Substitutions in a minibinder against Gp59

The target is Gp59, with this sequence: MSFEHLNRAMREQFPPTAKVILIFLARLADEQGNCDPSIDAIAEFASVTRVTVSSTLRTLEEAGALRITRRPGHLSAYRLTLGRAS

The starting design is a minibinder of 94 residues: DIRALIRNAKSVKELEAAMDEVLDFIFNNFLRDLAAIGAAAGGPEADGDPALDAAIARLLPILIDNLEDAIDDGEDRFLVLQGGKPRSRRRRHR

The predicted pose of the binder on its target:
């Protein structure tokens, strides 16, 4: 039982939408920090559009909070990398 | 008080189930509250809407406080179940 990723996400300093998306991903992440919710699931949780979700995820990746693995025609995978080199 | 599920867990397995239930309750409450504010502020087309940003900013500290409290209760209970003493009473300090 580990809440390391959730604790780290709650301490990060991001704008409200980015922070709530990061916290949602951290709730879903496994021990290694991996999760793969759909864009629609993230958008529904944060009450924003899919476009906003996509741009926010890019911002989080650029800040080093997560890494995105994209596969054309497949769900993207996310790995939380808070507080460590990815 | 749903957090009583955490404080009353009698095994690590019970504690894990209690944590999942409590965290889901906290996240579902955030989702309900945000959806209600979004509906009042003009619906789901609030892409980049300052009112939605303000709603998230207002609700986010509440979400975080509730998550921190539940996690603290869970860690304290885990230590008790492993034969230990709850270690975290200092979160009340500033």
């Amino acid at each position: 039982m580990s809440f390391e990723h959730l604790n780290r996400a709650m301490r990060e300093q991001f704008p409200p939408t980015a922070k709530v998306i990061l916290i949602f991903l951290a709730r879903l992440a496994d021990e290694q920090g991996n999760c793969d919710p759909s864009i629609d699931a993230i958008a529904e949780f944060a009450s924003v559009t899919r476009v906003t979700v996509s741009s926010t995820l890019r911002t989080l990746e650029e800040a080093g909070a997560l890494r995105i693995t994209r596969r054309p025609g497949h769900l993207s995978a996310y790995r939380l990398t808070l507080g460590r080199a990815s | 008080d749903i957090r009583a599920l955490i404080r009353n867990a009698k095994s690590v397995k019970e504690l894990e189930a209690a944590m999942d239930e409590v965290l889901d309750f906290i996240f579902n409450n955030f989702l309900r509250d945000l959806a209600a504010i979004g509906a009042a502020a003009g619906g789901p087309e609030a892409d980049g809407d300052p009112a939605l940003d303000a709603a998230i900013a207002r609700l986010l500290p509440i979400l975080i406080d509730n998550l921190e409290d539940a996690i603290d209760d869970g860690e304290d209970r885990f230590l008790v179940l492993q034969g230990g003493k709850p270690r975290s009473r200092r979160r009340r300090h500033r």

All structures and outcomes here are computational, so a prediction decides each comparison and nothing is measured in an assay.

The first candidate is p.Glu16Ile + p.Asp20Glu, and its predicted affinity stays level with that of the starting design. Both positions lie in binder helix 2. Ile16 rests against target Met1 as the glutamate does, and Glu20 keeps the salt bridge to target Arg27, which suggests that this bridge tolerates a longer acid. The starting design remains the reference, meaning the best design so far, on which each new candidate is built.

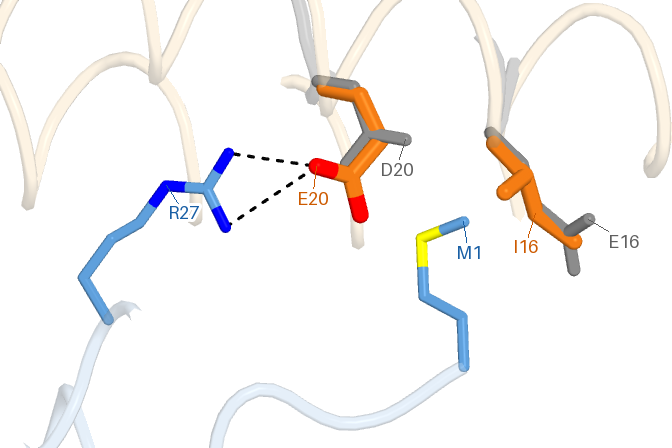
The p.Glu16Ile + p.Asp20Glu substitutions beside target Met1 and Arg27, with old side chains in gray, new ones in orange and target residues in blue. The close-ups each come from a single predicted structure, whose polar contacts are dashed; the text follows the consensus of the predictions, so the two can differ.

With p.Glu16Leu, predicted binding holds steady against the reference. Leucine takes over the glutamate's contact with target Met1. A hydrophobic side chain is a natural partner for methionine, but this one sits at the tip of the target chain and may offer little to bury. Glu16 stays.

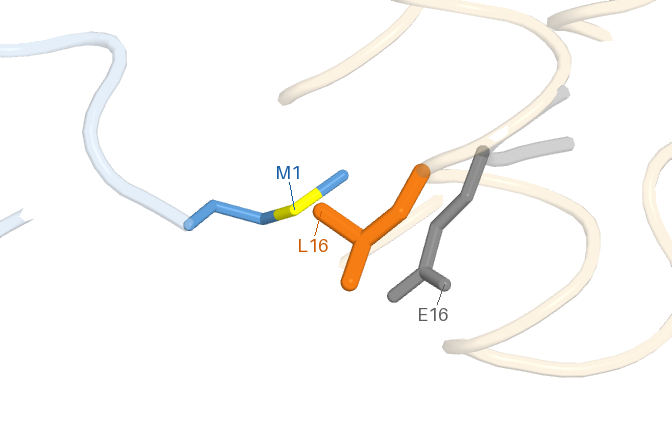
The p.Glu16Leu substitution next to target Met1.

The p.Phe30Trp + p.Ile64Met candidate is predicted to bind about as strongly as the reference. In helix 2, Trp30 keeps the contacts with target Val20 and Phe45 and adds a hydrogen bond to the Phe45 backbone. In helix 3, Met64 reaches target Lys19 as well as Met10 and Ile23. Meanwhile, binder Ile56 and Ala57 lose touch with target Pro16. Gains and losses may cancel, and neither substitution is kept.

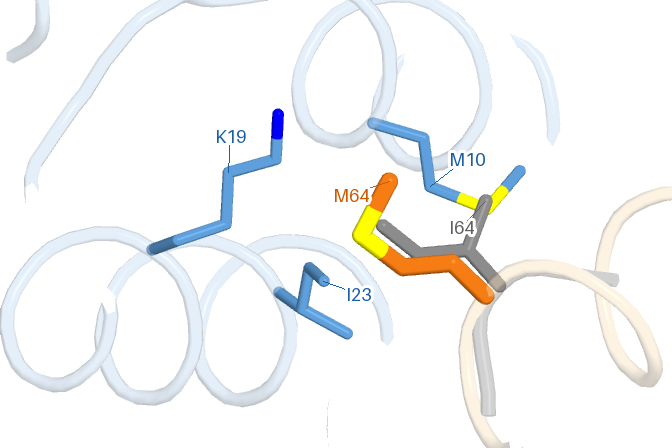
The p.Ile64Met substitution among target Met10, Lys19 and Ile23.

Upon p.Phe27Ser + p.Gly74Leu, the complex is predicted to form far less readily. Binder Phe27, in helix 2, lies against target Ile23, Arg27 and Phe45, whereas serine reaches only Arg27. The binder shifts: its Met19 and Leu23 leave target Phe3, and its Asp20 loses the salt bridge to target Arg27. New contacts, from binder Asn28 to target Arg27 and from binder Phe30 to target Met10 and Ile23, do not compensate. Position 74 in helix 3 has no lasting contact in either form, so the missing ring is the likelier cause, though the pair does not isolate it. Both are dropped.

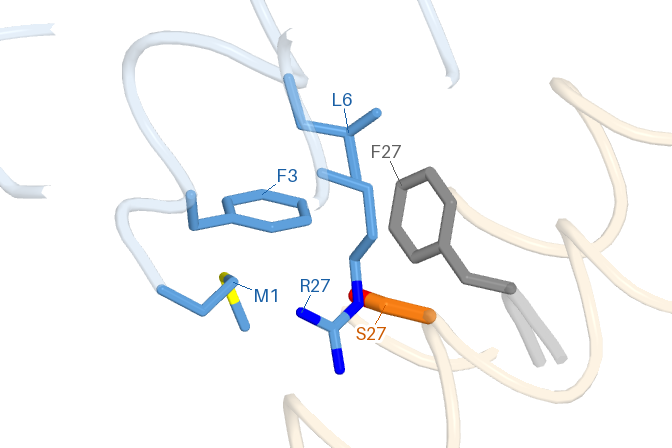
The p.Phe27Ser substitution, with the old binder laid onto the new pose, near target Met1, Phe3, Leu6 and Arg27.

The modelled interaction benefits greatly from p.Leu31Lys. Leucine at this helix 2 position touches only target Phe45. Lysine preserves that contact, lies along target Glu44 and forms a salt bridge with it. A plausible reading is that this spot, where an aromatic ring adjoins an acid, is a poor place for a branched hydrophobe and suits a slender chain with a positive tip. The gain could come from removing leucine as well as from adding charge. This candidate becomes the reference.

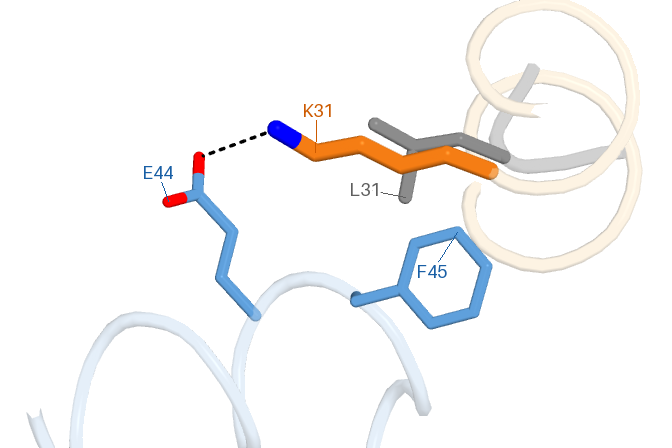
The p.Leu31Lys substitution beside target Glu44 and Phe45.

For p.Leu60Phe, predicted affinity falls far below that of the new reference. Leu60, in helix 3, sits against target Lys19 and Val20. Phenylalanine keeps both and extends to target Ile23, but binder Ile64 loses its own contact with Ile23, and binder Ala57 parts from target Pro16. The ring seems too bulky to let its neighbours settle against the target helix. Leu60 is retained.

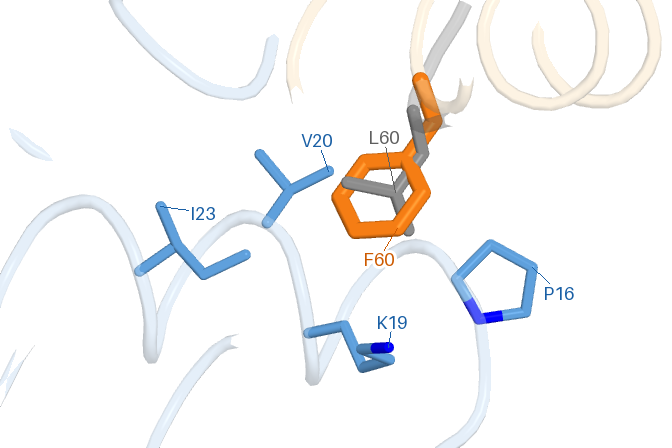
The p.Leu60Phe substitution among target Pro16, Lys19, Val20 and Ile23.

With p.Phe27Tyr + p.Leu52Phe, computed binding is essentially unchanged. Tyr27 preserves the ring's contacts with target Ile23, Arg27 and Phe45 and adds a hydrogen bond to the Ile23 backbone. In helix 3, Phe52 settles against target Ser47, which leucine only grazes, while binder Ala57 loses target Pro16. Position 27 appears to have room for a hydroxyl, but the pair brings no net benefit and is not carried forward.

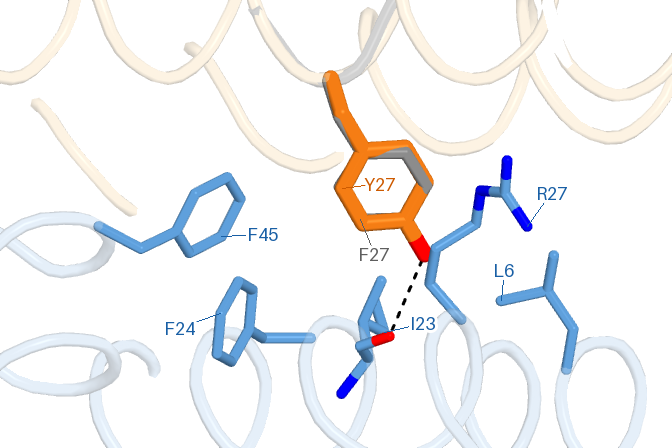
The p.Phe27Tyr substitution with target Leu6, Ile23, Phe24, Arg27 and Phe45.

The p.Leu60Tyr candidate is expected to bind much less strongly than the reference. Tyrosine meets target Pro16 and Lys19 but gives up the leucine's contact with Val20. Binder Ala57 also loses target Pro16, while binder Leu52 gains target Ser47. Two aromatic replacements have now each carried a heavy cost alone, which suggests that the space at position 60 fits a smaller aliphatic side chain. The leucine stays.

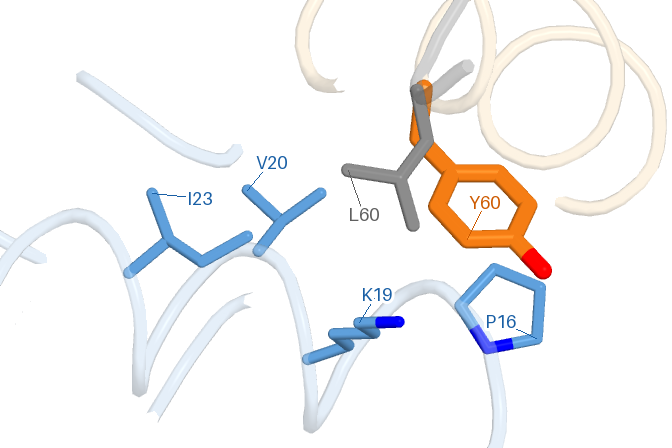
The p.Leu60Tyr substitution facing target Pro16, Lys19, Val20 and Ile23.

Upon p.Gly38Thr + p.Asp47Val, the complex is predicted to form more readily. Gly38 in helix 2 has no stable contact, and threonine there reaches target Ser47. In the binder's loop, Asp47 touches target Val48, Thr49 and Thr52 and hydrogen bonds to both threonines. Valine gives up those bonds and lies against target Thr17 and Val48. Binder Pro44, Glu45 and Leu63 gain contacts with target Val48, Thr49 and Ile23, respectively, while binder Leu34 leaves target Ser47 and binder Ala57 leaves target Pro16. A closer fit along the target loop may outweigh the lost hydrogen bonds, although neither substitution can be credited alone. Both join Lys31 in the reference.

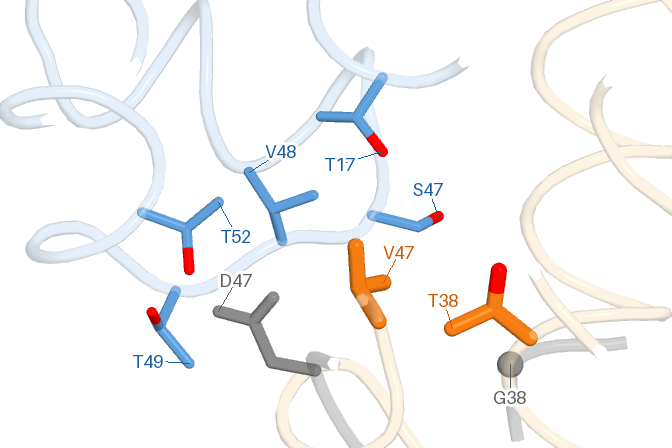
The p.Gly38Thr + p.Asp47Val substitutions with target Thr17, Ser47, Val48, Thr49 and Thr52.

For p.Glu16Asp + p.Phe27Trp, predicted affinity drops sharply. The shorter Asp16 no longer holds target Met1. Trp27 keeps the phenylalanine's partners and adds target Phe24, but binder Asp20 loses its salt bridge to target Arg27, binder Lys31 fits less closely against target Glu44, and binder Leu63 leaves target Ile23. The larger ring may wedge the surfaces apart, though a contribution from Asp16 cannot be excluded. Neither is kept.

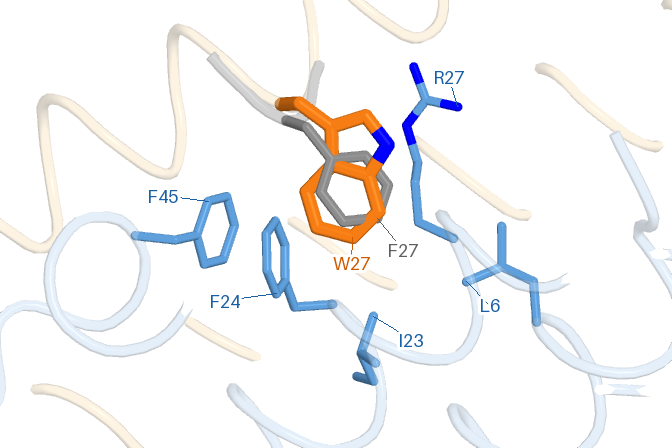
The p.Phe27Trp substitution with target Leu6, Ile23, Phe24, Arg27 and Phe45.

With p.Leu63Tyr, modelled binding holds steady. Leu63 in helix 3 touches target Ile23, while tyrosine finds no lasting partner. Contacts along helix 2 rearrange: binder Leu34 trades target Ala46 for Val20 and Phe45, binder Phe30 loses target Val20, and the backbone of binder Ala35 hydrogen bonds to target Ser47. The contact from position 63 therefore looks replaceable. The reference is unchanged.

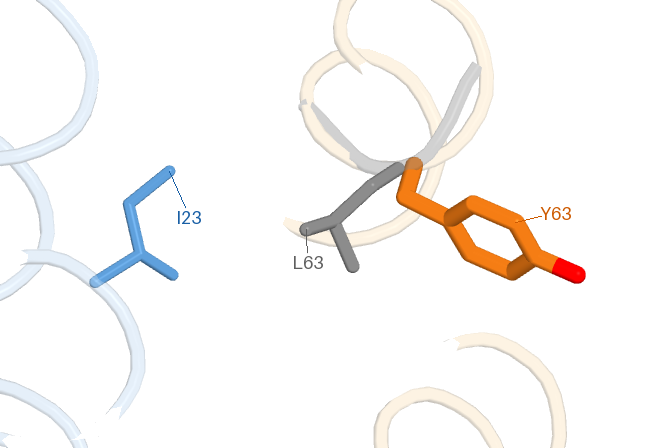
The p.Leu63Tyr substitution near target Ile23.

The p.Leu23Phe candidate is predicted to bind as strongly as the reference. In helix 2, phenylalanine keeps the leucine's contacts with target Phe3 and Arg27 and adds Leu6. Binder Leu67 also reaches target Leu6, and binder Glu75 reaches target Phe3. This hydrophobic patch apparently accepts a ring without rewarding it, and Leu23 stays.

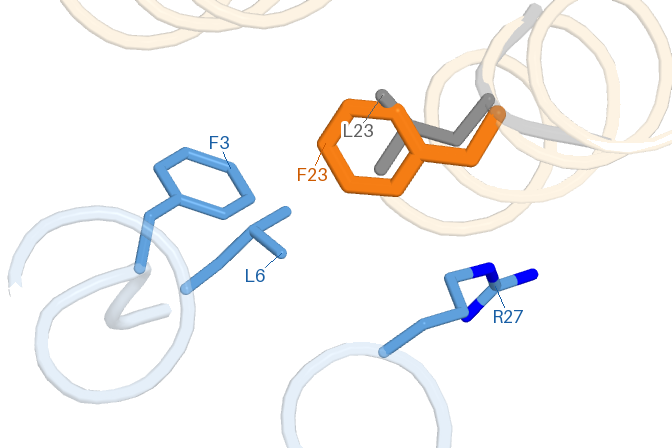
The p.Leu23Phe substitution among target Phe3, Leu6 and Arg27.

Upon p.Leu15Phe + p.Leu34Lys, the complex is expected to form about as readily as before. Both sites are in helix 2. Phe15 gives up target Met1 and only brushes Phe3, while Lys34 replaces a nonpolar contact with target Ala46 by hydrogen bonds to the backbone of Ala46 and Ser47. Binder Phe27, Leu52 and Asp53 gain target Phe24, Val48 and Pro16, respectively, but binder Leu23 loses target Phe3 and binder Val47 loses target Thr17 and Val48. The exchange appears even, and the pair is set aside.

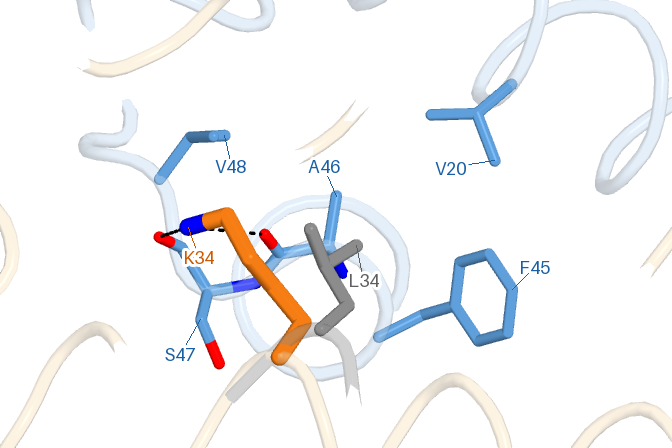
The p.Leu34Lys substitution with target Val20, Phe45, Ala46, Ser47 and Val48.

The computed interaction is unaffected by p.Phe25Tyr. Although position 25 belongs to helix 2, neither ring makes sustained contact with Gp59, so the added hydroxyl presumably has nothing on the target to engage. Phe25 is retained.

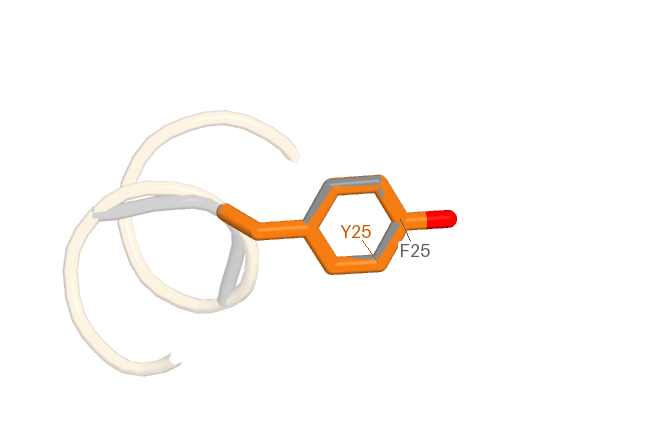
The p.Phe25Tyr substitution, with no target residue close enough to be drawn.

For p.Leu15Ile, predicted affinity stays level. Moving the branch point of this helix 2 side chain removes its contact with target Met1. The absence of a penalty suggests that this contact contributes little. The reference keeps Leu15.

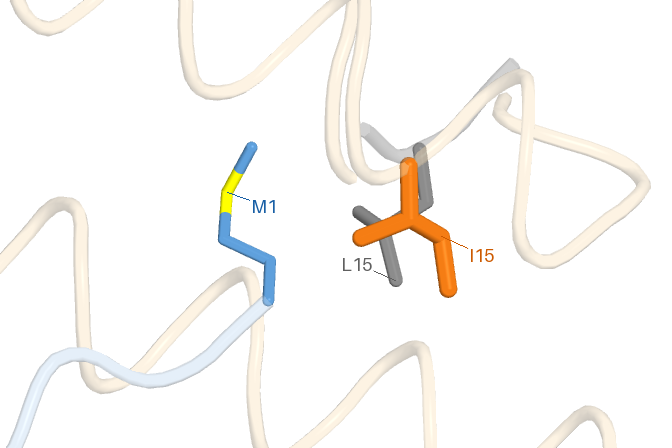
The p.Leu15Ile substitution near target Met1.

With p.Glu16Gln + p.Leu63Phe, predicted binding again matches the reference. Gln16 still touches target Met1, and Phe63 still touches target Ile23. Target Met1 also gains binder Phe78 as a neighbour and loses binder Met19. The charge at position 16 seems unnecessary and position 63 seems to have space for a ring, but neither change is adopted.

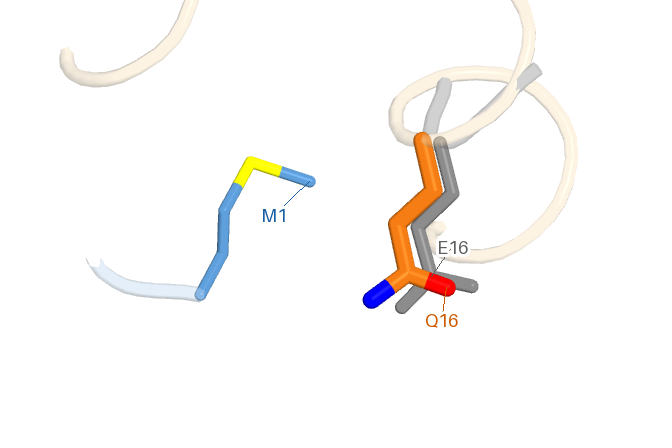
The p.Glu16Gln substitution beside target Met1.

The p.Lys31Ala + p.Asp53Gln candidate is computed to bind about as strongly as the reference. Ala31 still touches target Phe45 but loses all contact with Glu44, including the salt bridge. In helix 3, where Asp53 only skims target Pro16, glutamine rests against it and hydrogen bonds to the side chain and backbone of target Thr17. Binder Ala57 regains target Pro16, while binder Met19 and Glu45 lose target Met1 and Thr49, respectively. Either Gln53 makes up for the lost bridge, or the bridge matters less than being rid of leucine at position 31; the pair cannot separate these readings. Lys31 and Asp53 stay.

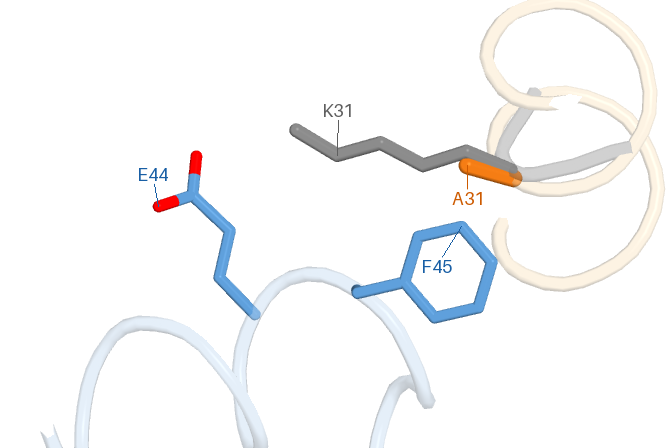
The p.Lys31Ala substitution beside target Glu44 and Phe45.

Upon p.Phe27Asn, the complex is predicted to form less readily. Asparagine retains target Phe45 but loses Ile23 and Arg27. Binder Leu34, Thr38 and Pro44 make new contacts with target Ser47, while binder Val47 leaves target Thr17 and Val48, and binder Leu63 leaves target Ile23. This candidate isolates position 27, and it suggests that a small polar side chain cannot span the surface that a phenyl ring covers. Phe27 is retained.

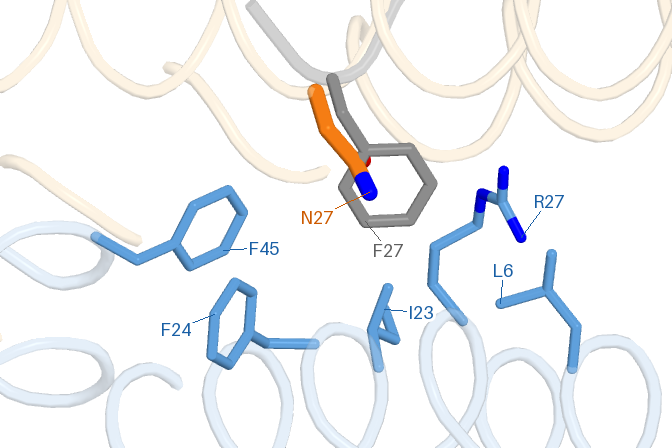
The p.Phe27Asn substitution with target Leu6, Ile23, Phe24, Arg27 and Phe45.

The modelled interaction is indifferent to p.Ser88Arg. This position lies in a loop near the binder's C terminus, and neither residue makes a persistent contact with the target. Another positive charge in an already basic tail appears to add nothing, and it is not kept.

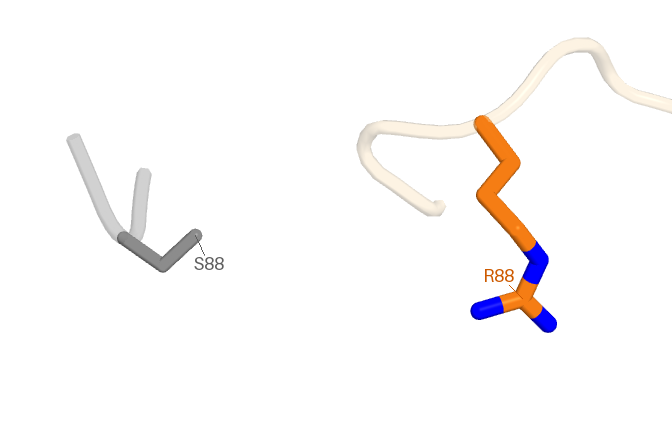
The p.Ser88Arg substitution, with the old binder laid onto the new pose and no target residue close enough to be drawn.

The best design overall is p.Leu31Lys + p.Gly38Thr + p.Asp47Val. It is predicted to bind far better than the starting design, and its interface is modelled with confidence. Its sequence is: DIRALIRNAKSVKELEAAMDEVLDFIFNNFKRDLAAITAAAGGPEAVGDPALDAAIARLLPILIDNLEDAIDDGEDRFLVLQGGKPRSRRRRHR

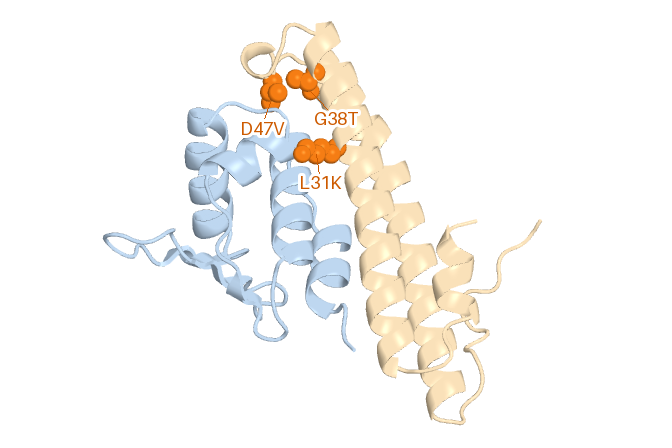
The whole final complex, with Gp59 in pale blue, the binder in pale orange and the side chains that differ from the start as orange spheres.

The predictions favor a binder that covers the hydrophobic surface around target Val20, Ile23 and Phe45 with side chains of closely matched size. Binder positions 27 and 60 are the most sensitive of those tested. Position 27 does best with phenylalanine or tyrosine, lying across target Ile23, Arg27 and Phe45, and position 60 with leucine, against target Pro16, Lys19 and Val20. Binder Leu23, Phe30 and Ile64 extend this hydrophobic face and seem more tolerant. Binder Asp20 and Asp24 form salt bridges with target Arg27, although no candidate tests removing either charge.

The predicted gains lie along target residues 44 to 49. They favor lysine over leucine at binder position 31, beside target Glu44, without establishing that the salt bridge is essential. They also favor binder Thr38 and Val47 together, compact branched side chains that meet target Ser47, Val48 and Thr17.

The predictions argue against aromatic rings at binder position 60, against small polar residues at 27, and probably against tryptophan there too. They show little return from changes at binder positions 15, 16 and 63, or at 25 and 88, which lie off the interface. An added contact is a poor guide by itself, since a larger side chain often reaches a new target residue while its neighbours lose theirs.